Interviewer: Let's start with a phenylalanine. It sits on a helix of a DUF4262 domain-containing protein from Phyllobacteriaceae, and much of a nanobody's binding surface gathers around it. Here are the two chains, each numbered straight along the sequence shown.
Target: MTAPGRMREVAQNIDAFGQHLFQIFGQGTAPGFTYTIGNADRGLPELLLIGDFPSRIAAGLLNELGAKMREDGKPLATGLIDIGWSIPVKIRRTGPLARTRYTIQVNRYLGHDCYSVLQVMVCDENGRYPGDPGCDHRYDVDRP
Starting nanobody: EVQLVESGGGLVQAGGSLRLSCVASGITLSSGALAWYRQPPGNERDWVATIVGSWKRYADSVKGRFTVSRDNAKNTLYLQMNSLEPEDTATYYCWDYTPKIWGQGTLVTVSS

Predicted starting complex, target first:
């Protein structure tokens, strides 16, 4: 898909689904990540999930969280939230590195970087989230 | 193998109703972001309706006439179409955002 065709797909998905998802697959020791485009058009944060999750899990999680946020008309609360899935997620406010290292296509879509990003974090098998002492290294992803 | 199979299309008079079904196999629809599109003869596919969890959205041309729904026990997506107009004539497709697959389509013809 050429760059103009990709932006058309992005716009079509935002129109139909309220957001578009970009998934970046991991390379070597750098894990993959998935993020949203389109929520900033509504004055809402974009969502970022870092980790090598199956595409349907990452997409399902971010699509449902995005839909909830748009239905409520406000950002997701930071901290633990239970959206009816088997494990709760933890929402974290990010700094500027989220926009410079991860959500690059949002910058291209908007033509600027004046938006916020919330990180969606998943716990390890012992309920520890990225940054918690003892979090399994496979789950202890970057926190931009 | 993941498949989406639409059914329920046919010939109907203007003002009539139809319910389209999209049955999924190889994938569970309950976690999906799902949509209906339609392709009028000689035209591009147009978005019709979307369902994500409990959130629903409709194209302006179908608001108040069409309803999207999902039956998770039957792994089936529905489109209830009421007050049909000749302009609704199209092949209707279901779409699952992940893994980005289309069904084969079902033809709806609305006669005046």
């Amino acid at each position: 898909m050429t760059a103009p065709g990709r932006m058309r797909e992005v716009a079509q998905n935002i129109d139909a689904f309220g957001q578009h998802l970009f998934q970046i697959f991991g390379q070597g020791t750098a894990p993959g990540f998935t993020y949203t485009i389109g929520n900033a058009d509504r004055g809402l944060p974009e969502l970022l999930l870092i980790g090598d999750f199956p595409s349907r899990i990452a997409a399902g999680l971010l699509n449902e969280l995005g839909a909830k946020m748009r239905e409520d008309g406000k950002p997701l609360a930071t901290g633990l939230i239970d959206i009816g899935w088997s494990i709760p997620v933890k929402i974290r406010r990010t700094g500027p590195l989220a926009r410079t290292r991860y959500t690059i296509q949002v910058n291209r879509y908007l033509g600027h970087d004046c938006y916020s990003v919330l990180q969606v974090m998943v716990c390890d098998e012992n309920g520890r989230y990225p940054g918690d002492p003892g979090c399994d290294h496979r789950y202890d992803v970057d926190r931009p | 193998e993941v498949q989406l199979v639409e059914s329920g299309g046919g010939l109907v008079q203007a003002g009539g109703s139809l319910r389209l079904s999209c049955v999924a196999s190889g994938i569970t629809l309950s976690s999906g972001a799902l949509a209906w599109y339609r392709q009028p003869p000689g035209n591009e596919r147009d978005w019709v309706a979307t369902i994500v969890g409990s959130w629903k959205r409709y194209a302006d041309s179908v608001k108040g006439r069409f309803t999207v729904s999902r039956d998770n026990a039957k792994n089936t997506l529905y489109l209830q179409m009421n007050s049909l107009e000749p302009e609704d004539t199209a092949t209707y497709y279901c779409w699952d955002y992940t893994p980005k697959i289309w069904g084969q389509g079902t033809l709806v013809t609305v006669s005046s």
What does the working design do at this site?

Designer: That phenylalanine is the target's F17. The binder's A33, A35, T50, W55, W95 and Y97 all pack against it. Nearby, the target's R56 forms a salt bridge with the binder's D96, and the target's D15 forms one with R57. Bear in mind that all of this, poses and binding effects alike, is calculated by computer; none of it has been measured in a laboratory.

Interviewer: The first design carries S31G/Y97F. S31 is in CDR1, and Y97 is in CDR3. How does it fare?

Designer: It scores below the working design, which stays as it is. S31 makes only slight contact with the target's R56 and G60. Y97 does more: it packs on N13, F17 and L21, and its side chain hydrogen-bonds to the backbone of L21. Phenylalanine keeps the ring but has no hydroxyl for that bond, a plausible reason for the drop. The new pose is uncertain, and the two replacements aren't separated.

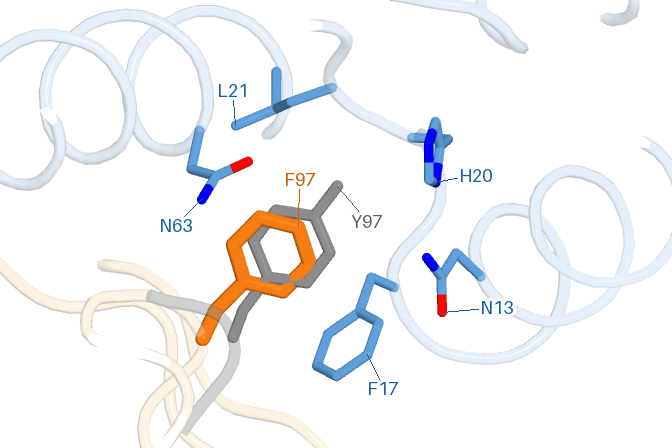
Y97F in close-up, with the old side chain gray, the new one orange and the target's N13, F17, H20, L21 and N63 blue. These views use one predicted model apiece and draw its polar contacts as dashes; the text follows the consensus of the predictions, so the two can differ.

Interviewer: What about A33W, also in CDR1?

Designer: Predicted affinity decreases, so A33 stays. This small alanine packs on the target's F17 and N63. Tryptophan is far bulkier and may simply not fit there, though the model places it without confidence.

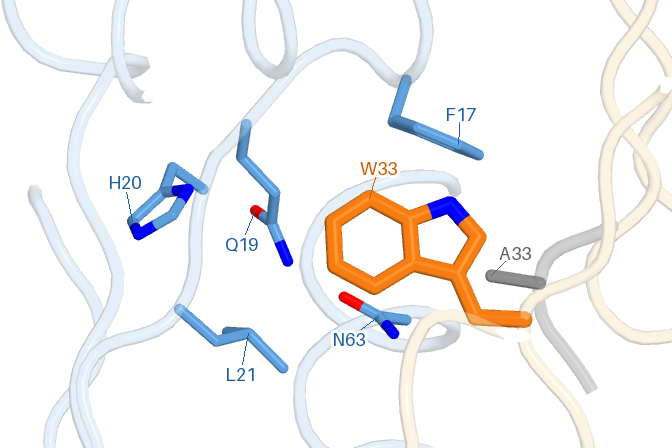
A33W in close-up, with the target's F17, Q19, H20, L21 and N63.

Interviewer: Next comes W55V/W95V, which trades two tryptophans, one in CDR2 and one in CDR3, for valines.

Designer: The predicted effect is negative, and neither replacement is kept. W55 packs on the target's F17, A67 and E71, while W95 packs on F17. Valine is smaller and has no aromatic ring, so both positions probably lose contact surface. The pair can't tell us which loss matters more, and the modelled pose is unreliable.

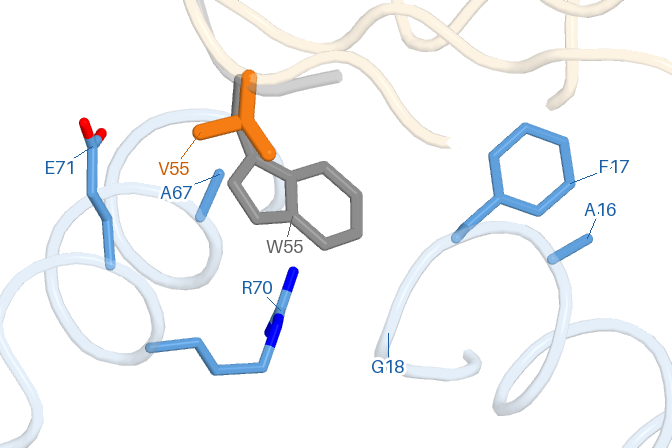
W55V in close-up, with the target's A16, F17, G18, A67, R70 and E71.

Interviewer: P99K puts a lysine in CDR3. Does it help?

Designer: No, it comes out behind in the prediction, and P99 remains. The proline only grazes the target's R56. Lysine brings a positive charge close to that positive arginine, so repulsion is a reasonable guess, but no trustworthy pose supports it.

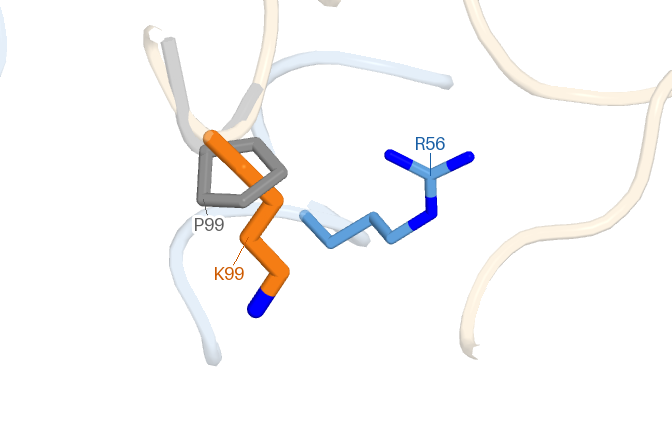
P99K in close-up, laid onto the earlier design's pose, with the target's R56.

Interviewer: Back to position 55, this time with W55Y.

Designer: Predicted affinity is much higher, and Y55 joins the working design. The tyrosine still packs on the target's A67 and E71, but exchanges F17 for K68. Elsewhere, the binder's R57 now packs on F17 and its side chain hydrogen-bonds to the backbone of A16, while T98 loses its packing on A59. Tyrosine is smaller than tryptophan yet still aromatic, which may leave R57 more room beside F17.

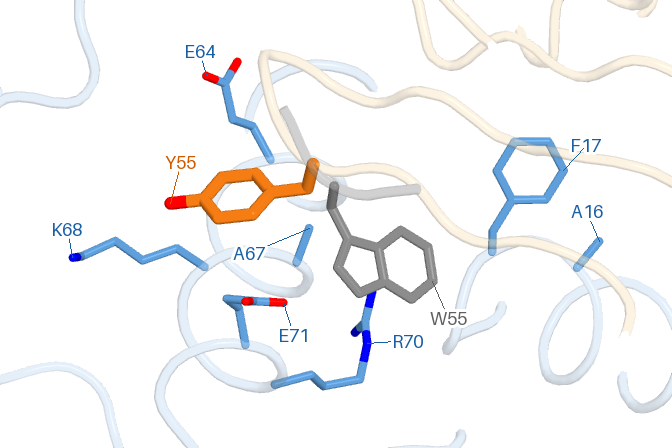
W55Y in close-up, with the target's A16, F17, E64, A67, K68, R70 and E71.

Interviewer: S31G returns, now paired with T98N in CDR3. What happens?

Designer: This design scores above the working design and replaces it. G31 makes only a slight contact, with the target's G60. T98 packs on S55 and R56; N98 keeps the packing on R56, adds A59, and gains hydrogen bonds to S55 and Q23. The backbone hydrogen bond to R56 survives. Asparagine's polar amide suits these polar neighbors, but the gain belongs to the pair, since neither replacement is tested alone.

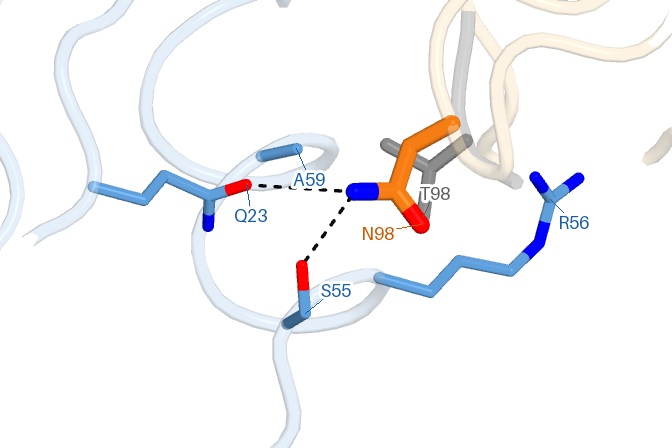
T98N in close-up, with the target's Q23, S55, R56 and A59.

Interviewer: Then L34N/D96G, one replacement in CDR1 and one in CDR3.

Designer: Predicted affinity falls sharply, and both are dropped. L34 has little contact with the target, just a light touch on F17. D96 holds the salt bridge to the target's R56, and glycine has no side chain to replace it. That lost charge pairing is a likely contributor, but L34N could also do harm, and the pose is not dependable.

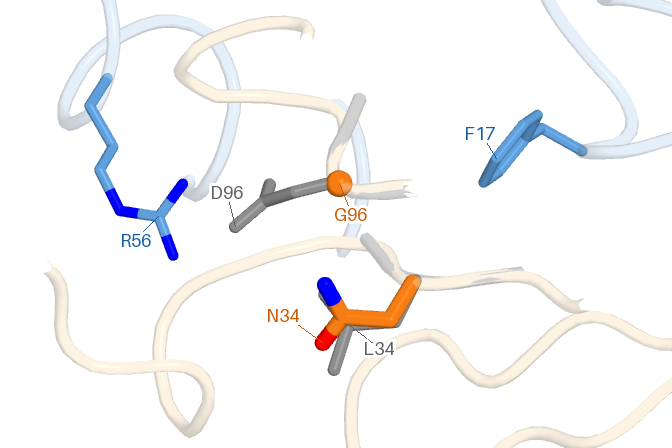
L34N and D96G in close-up, laid onto the earlier design's pose, with the target's F17 and R56.

Interviewer: How does V52T in CDR2 do?

Designer: Predicted affinity is essentially unchanged, so the working design keeps V52. Valine and threonine both pack on the target's N63, E64 and A67. They are close in size, which fits the flat result.

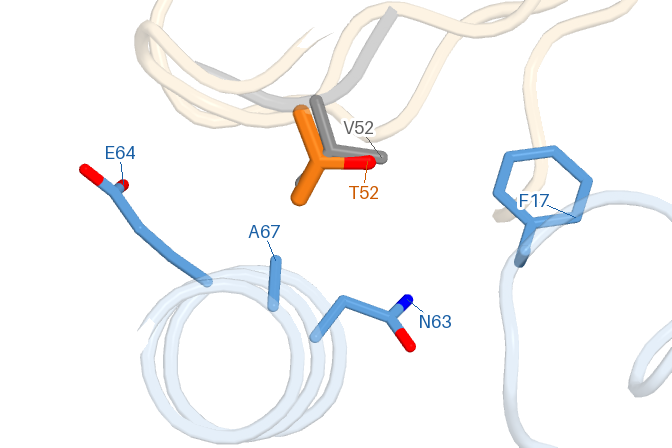
V52T in close-up, with the target's F17, N63, E64 and A67.

Interviewer: And V52T together with N98E?

Designer: The pair comes out ahead in the prediction, and both replacements are carried forward. T52 keeps the same contacts as before. E98 gives up the hydrogen bond to the target's Q23 but keeps the one to S55, along with packing on S55, R56 and A59 and the backbone hydrogen bond to R56. Because V52T alone changes almost nothing on this same background, the gain points to N98E. Glutamate's negative charge near the positive R56 may help, although the model lists no salt bridge between them. The binder's K100 also loses its salt bridge with E9, evidently without spoiling the result.

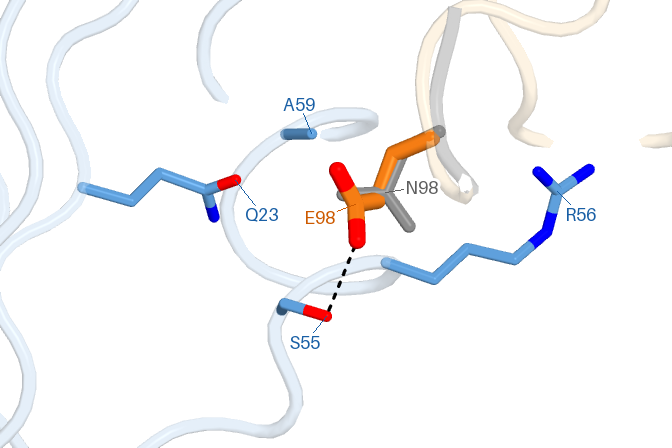
N98E in close-up, with the target's Q23, S55, R56 and A59.

Interviewer: G31P/G32D changes two neighboring glycines in CDR1. Does the new acid find a partner?

Designer: It does, yet the design scores far below the working design, and both glycines stay. D32 packs on the target's R56 and forms a salt bridge with it, while P31 keeps slight contacts with G60 and W85. Meanwhile, Y97 loses its packing on N13, and E98 loses its hydrogen bond to S55. Proline is rigid where glycine is flexible, so the loop may be disturbed, but these contacts don't fully explain so large a drop.

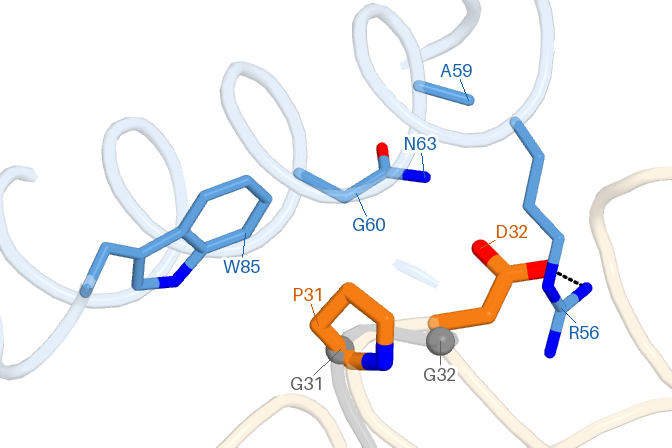
G31P and G32D in close-up, with the target's R56, A59, G60, N63 and W85.

Interviewer: What does Y55G show?

Designer: The predicted effect is strongly negative, and Y55 is retained. The tyrosine packs on the target's A67, K68 and E71; glycine holds no lasting contact there, and T52 also loses its packing on E64. With a single replacement, the inference is fairly direct: the missing side chain costs the binder its grip on this helix.

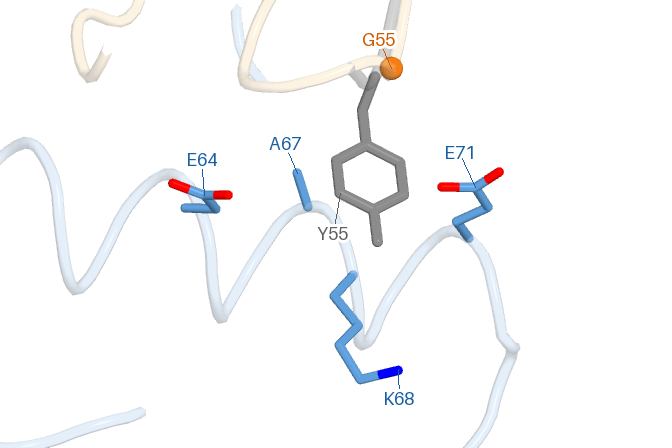
Y55G in close-up, with the target's E64, A67, K68 and E71.

Interviewer: T52Q/Y55W enlarges one CDR2 side chain and restores the tryptophan at the other.

Designer: It lands far behind in the prediction, so T52 and Y55 stay. Q52 packs only on the target's A67, losing N63 and E64. W55 packs on F17 and A67, but R57 loses both its packing on F17 and its hydrogen bond to the backbone of A16. E98 loses its bond to S55 as well. The added bulk may crowd this patch, though the pair hides each replacement's share.

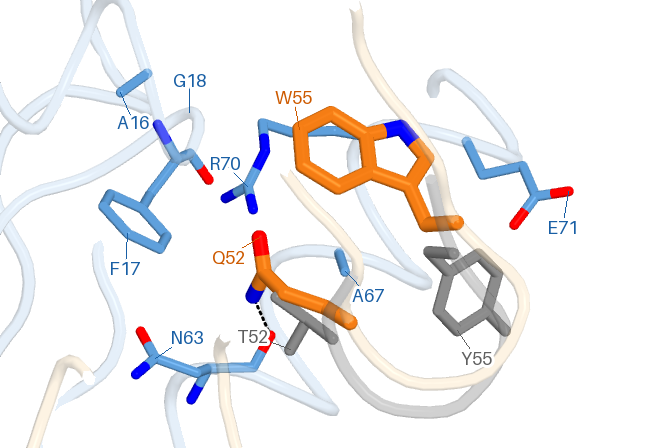
T52Q and Y55W in close-up, with the target's A16, F17, G18, N63, A67, R70 and E71.

Interviewer: In CDR3, what about Y97K/E98N?

Designer: Predicted affinity is far lower, and neither is adopted. Lysine lacks the aromatic ring that Y97 packs on the target's N13, F17 and L21. N98 served in an earlier working design, so K97 looks the likelier culprit, but it isn't isolated and the pose is doubtful.

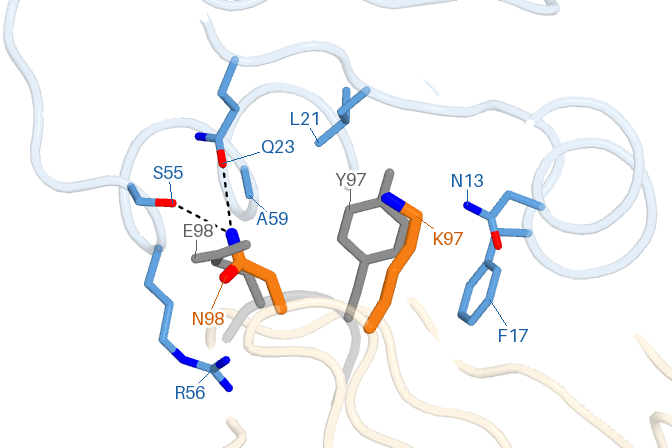
Y97K and E98N in close-up, with the target's N13, F17, L21, Q23, S55, R56 and A59.

Interviewer: And A33R/E98W?

Designer: This one also scores far below the working design, which doesn't change. A33 sits against the target's F17 and N63, where a large, charged arginine is likely a poor fit. At position 98, tryptophan removes the acid beside R56. Either could be to blame, and the model gives no clear pose.

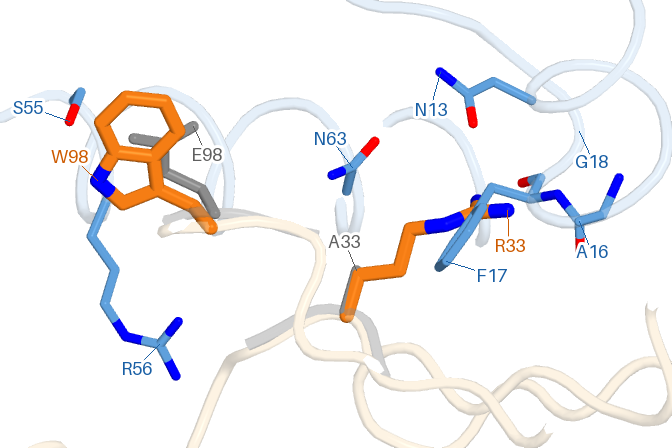
A33R and E98W in close-up, laid onto the earlier design's pose, with the target's N13, A16, F17, G18, S55, R56 and N63.

Interviewer: I27P/Y97F tries phenylalanine at 97 again, with a proline in CDR1.

Designer: Predicted affinity decreases, and both originals stay. P27 loses the packing of I27 on the target's R56. F97 still packs on N13, F17 and L21, and adds N63, but its side chain can no longer hydrogen-bond to the backbone of L21. That missing polar contact may matter more than the extra packing, though I27P shares the blame.

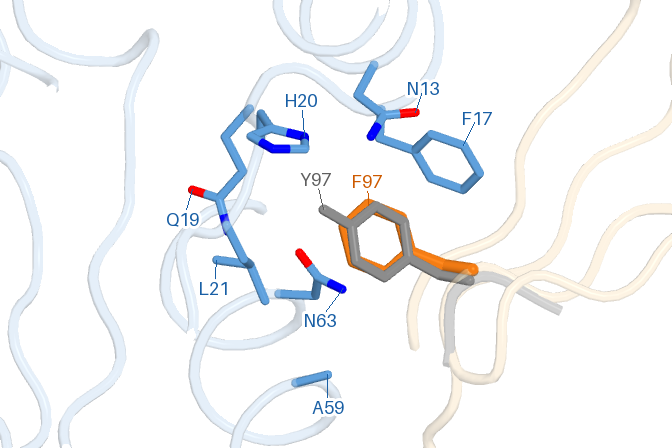
Y97F in close-up, with the target's N13, F17, Q19, H20, L21, A59 and N63.

Interviewer: So which design finishes on top?

Designer: The one carrying S31G/V52T/W55Y/T98E relative to the start. Its predicted affinity is far higher than the starting nanobody's, and its modelled interface is confident.
Final nanobody: EVQLVESGGGLVQAGGSLRLSCVASGITLSGGALAWYRQPPGNERDWVATITGSYKRYADSVKGRFTVSRDNAKNTLYLQMNSLEPEDTATYYCWDYEPKIWGQGTLVTVSS

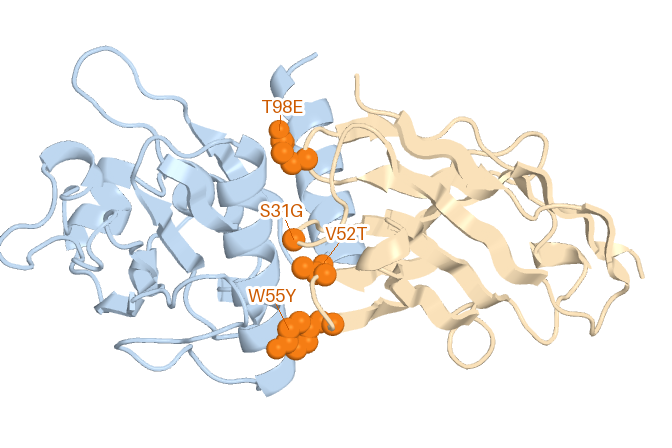
The whole final complex, with the target pale blue, the binder pale orange and the side chains that differ from the start shown as orange spheres.

Interviewer: What does this target want from a binder?

Designer: The predictions favor an aromatic, hydrophobic center around the target's F17, with polar and charged contacts at its edges. At 55, tyrosine is the best choice tried; glycine fails clearly, and valine and a return to tryptophan fail in pairs. At 97, keep tyrosine for both its ring and its hydroxyl: phenylalanine and lysine each appear only in losing pairs. Position 33 favors a small alanine, and tryptophan there is predicted to hurt.

Around the target's R56, the predictions favor acids at 96 and 98, with the evidence for D96 coming from a pair. Avoid adding a lysine at 99. An extra acid at 32 is no sure gain either, since it arrives with G31P in a much weaker design. At 52, valine and threonine serve equally well, while the larger glutamine appears only in a losing pair. The broader lesson is that a new contact counts for little if it disturbs the ones already working.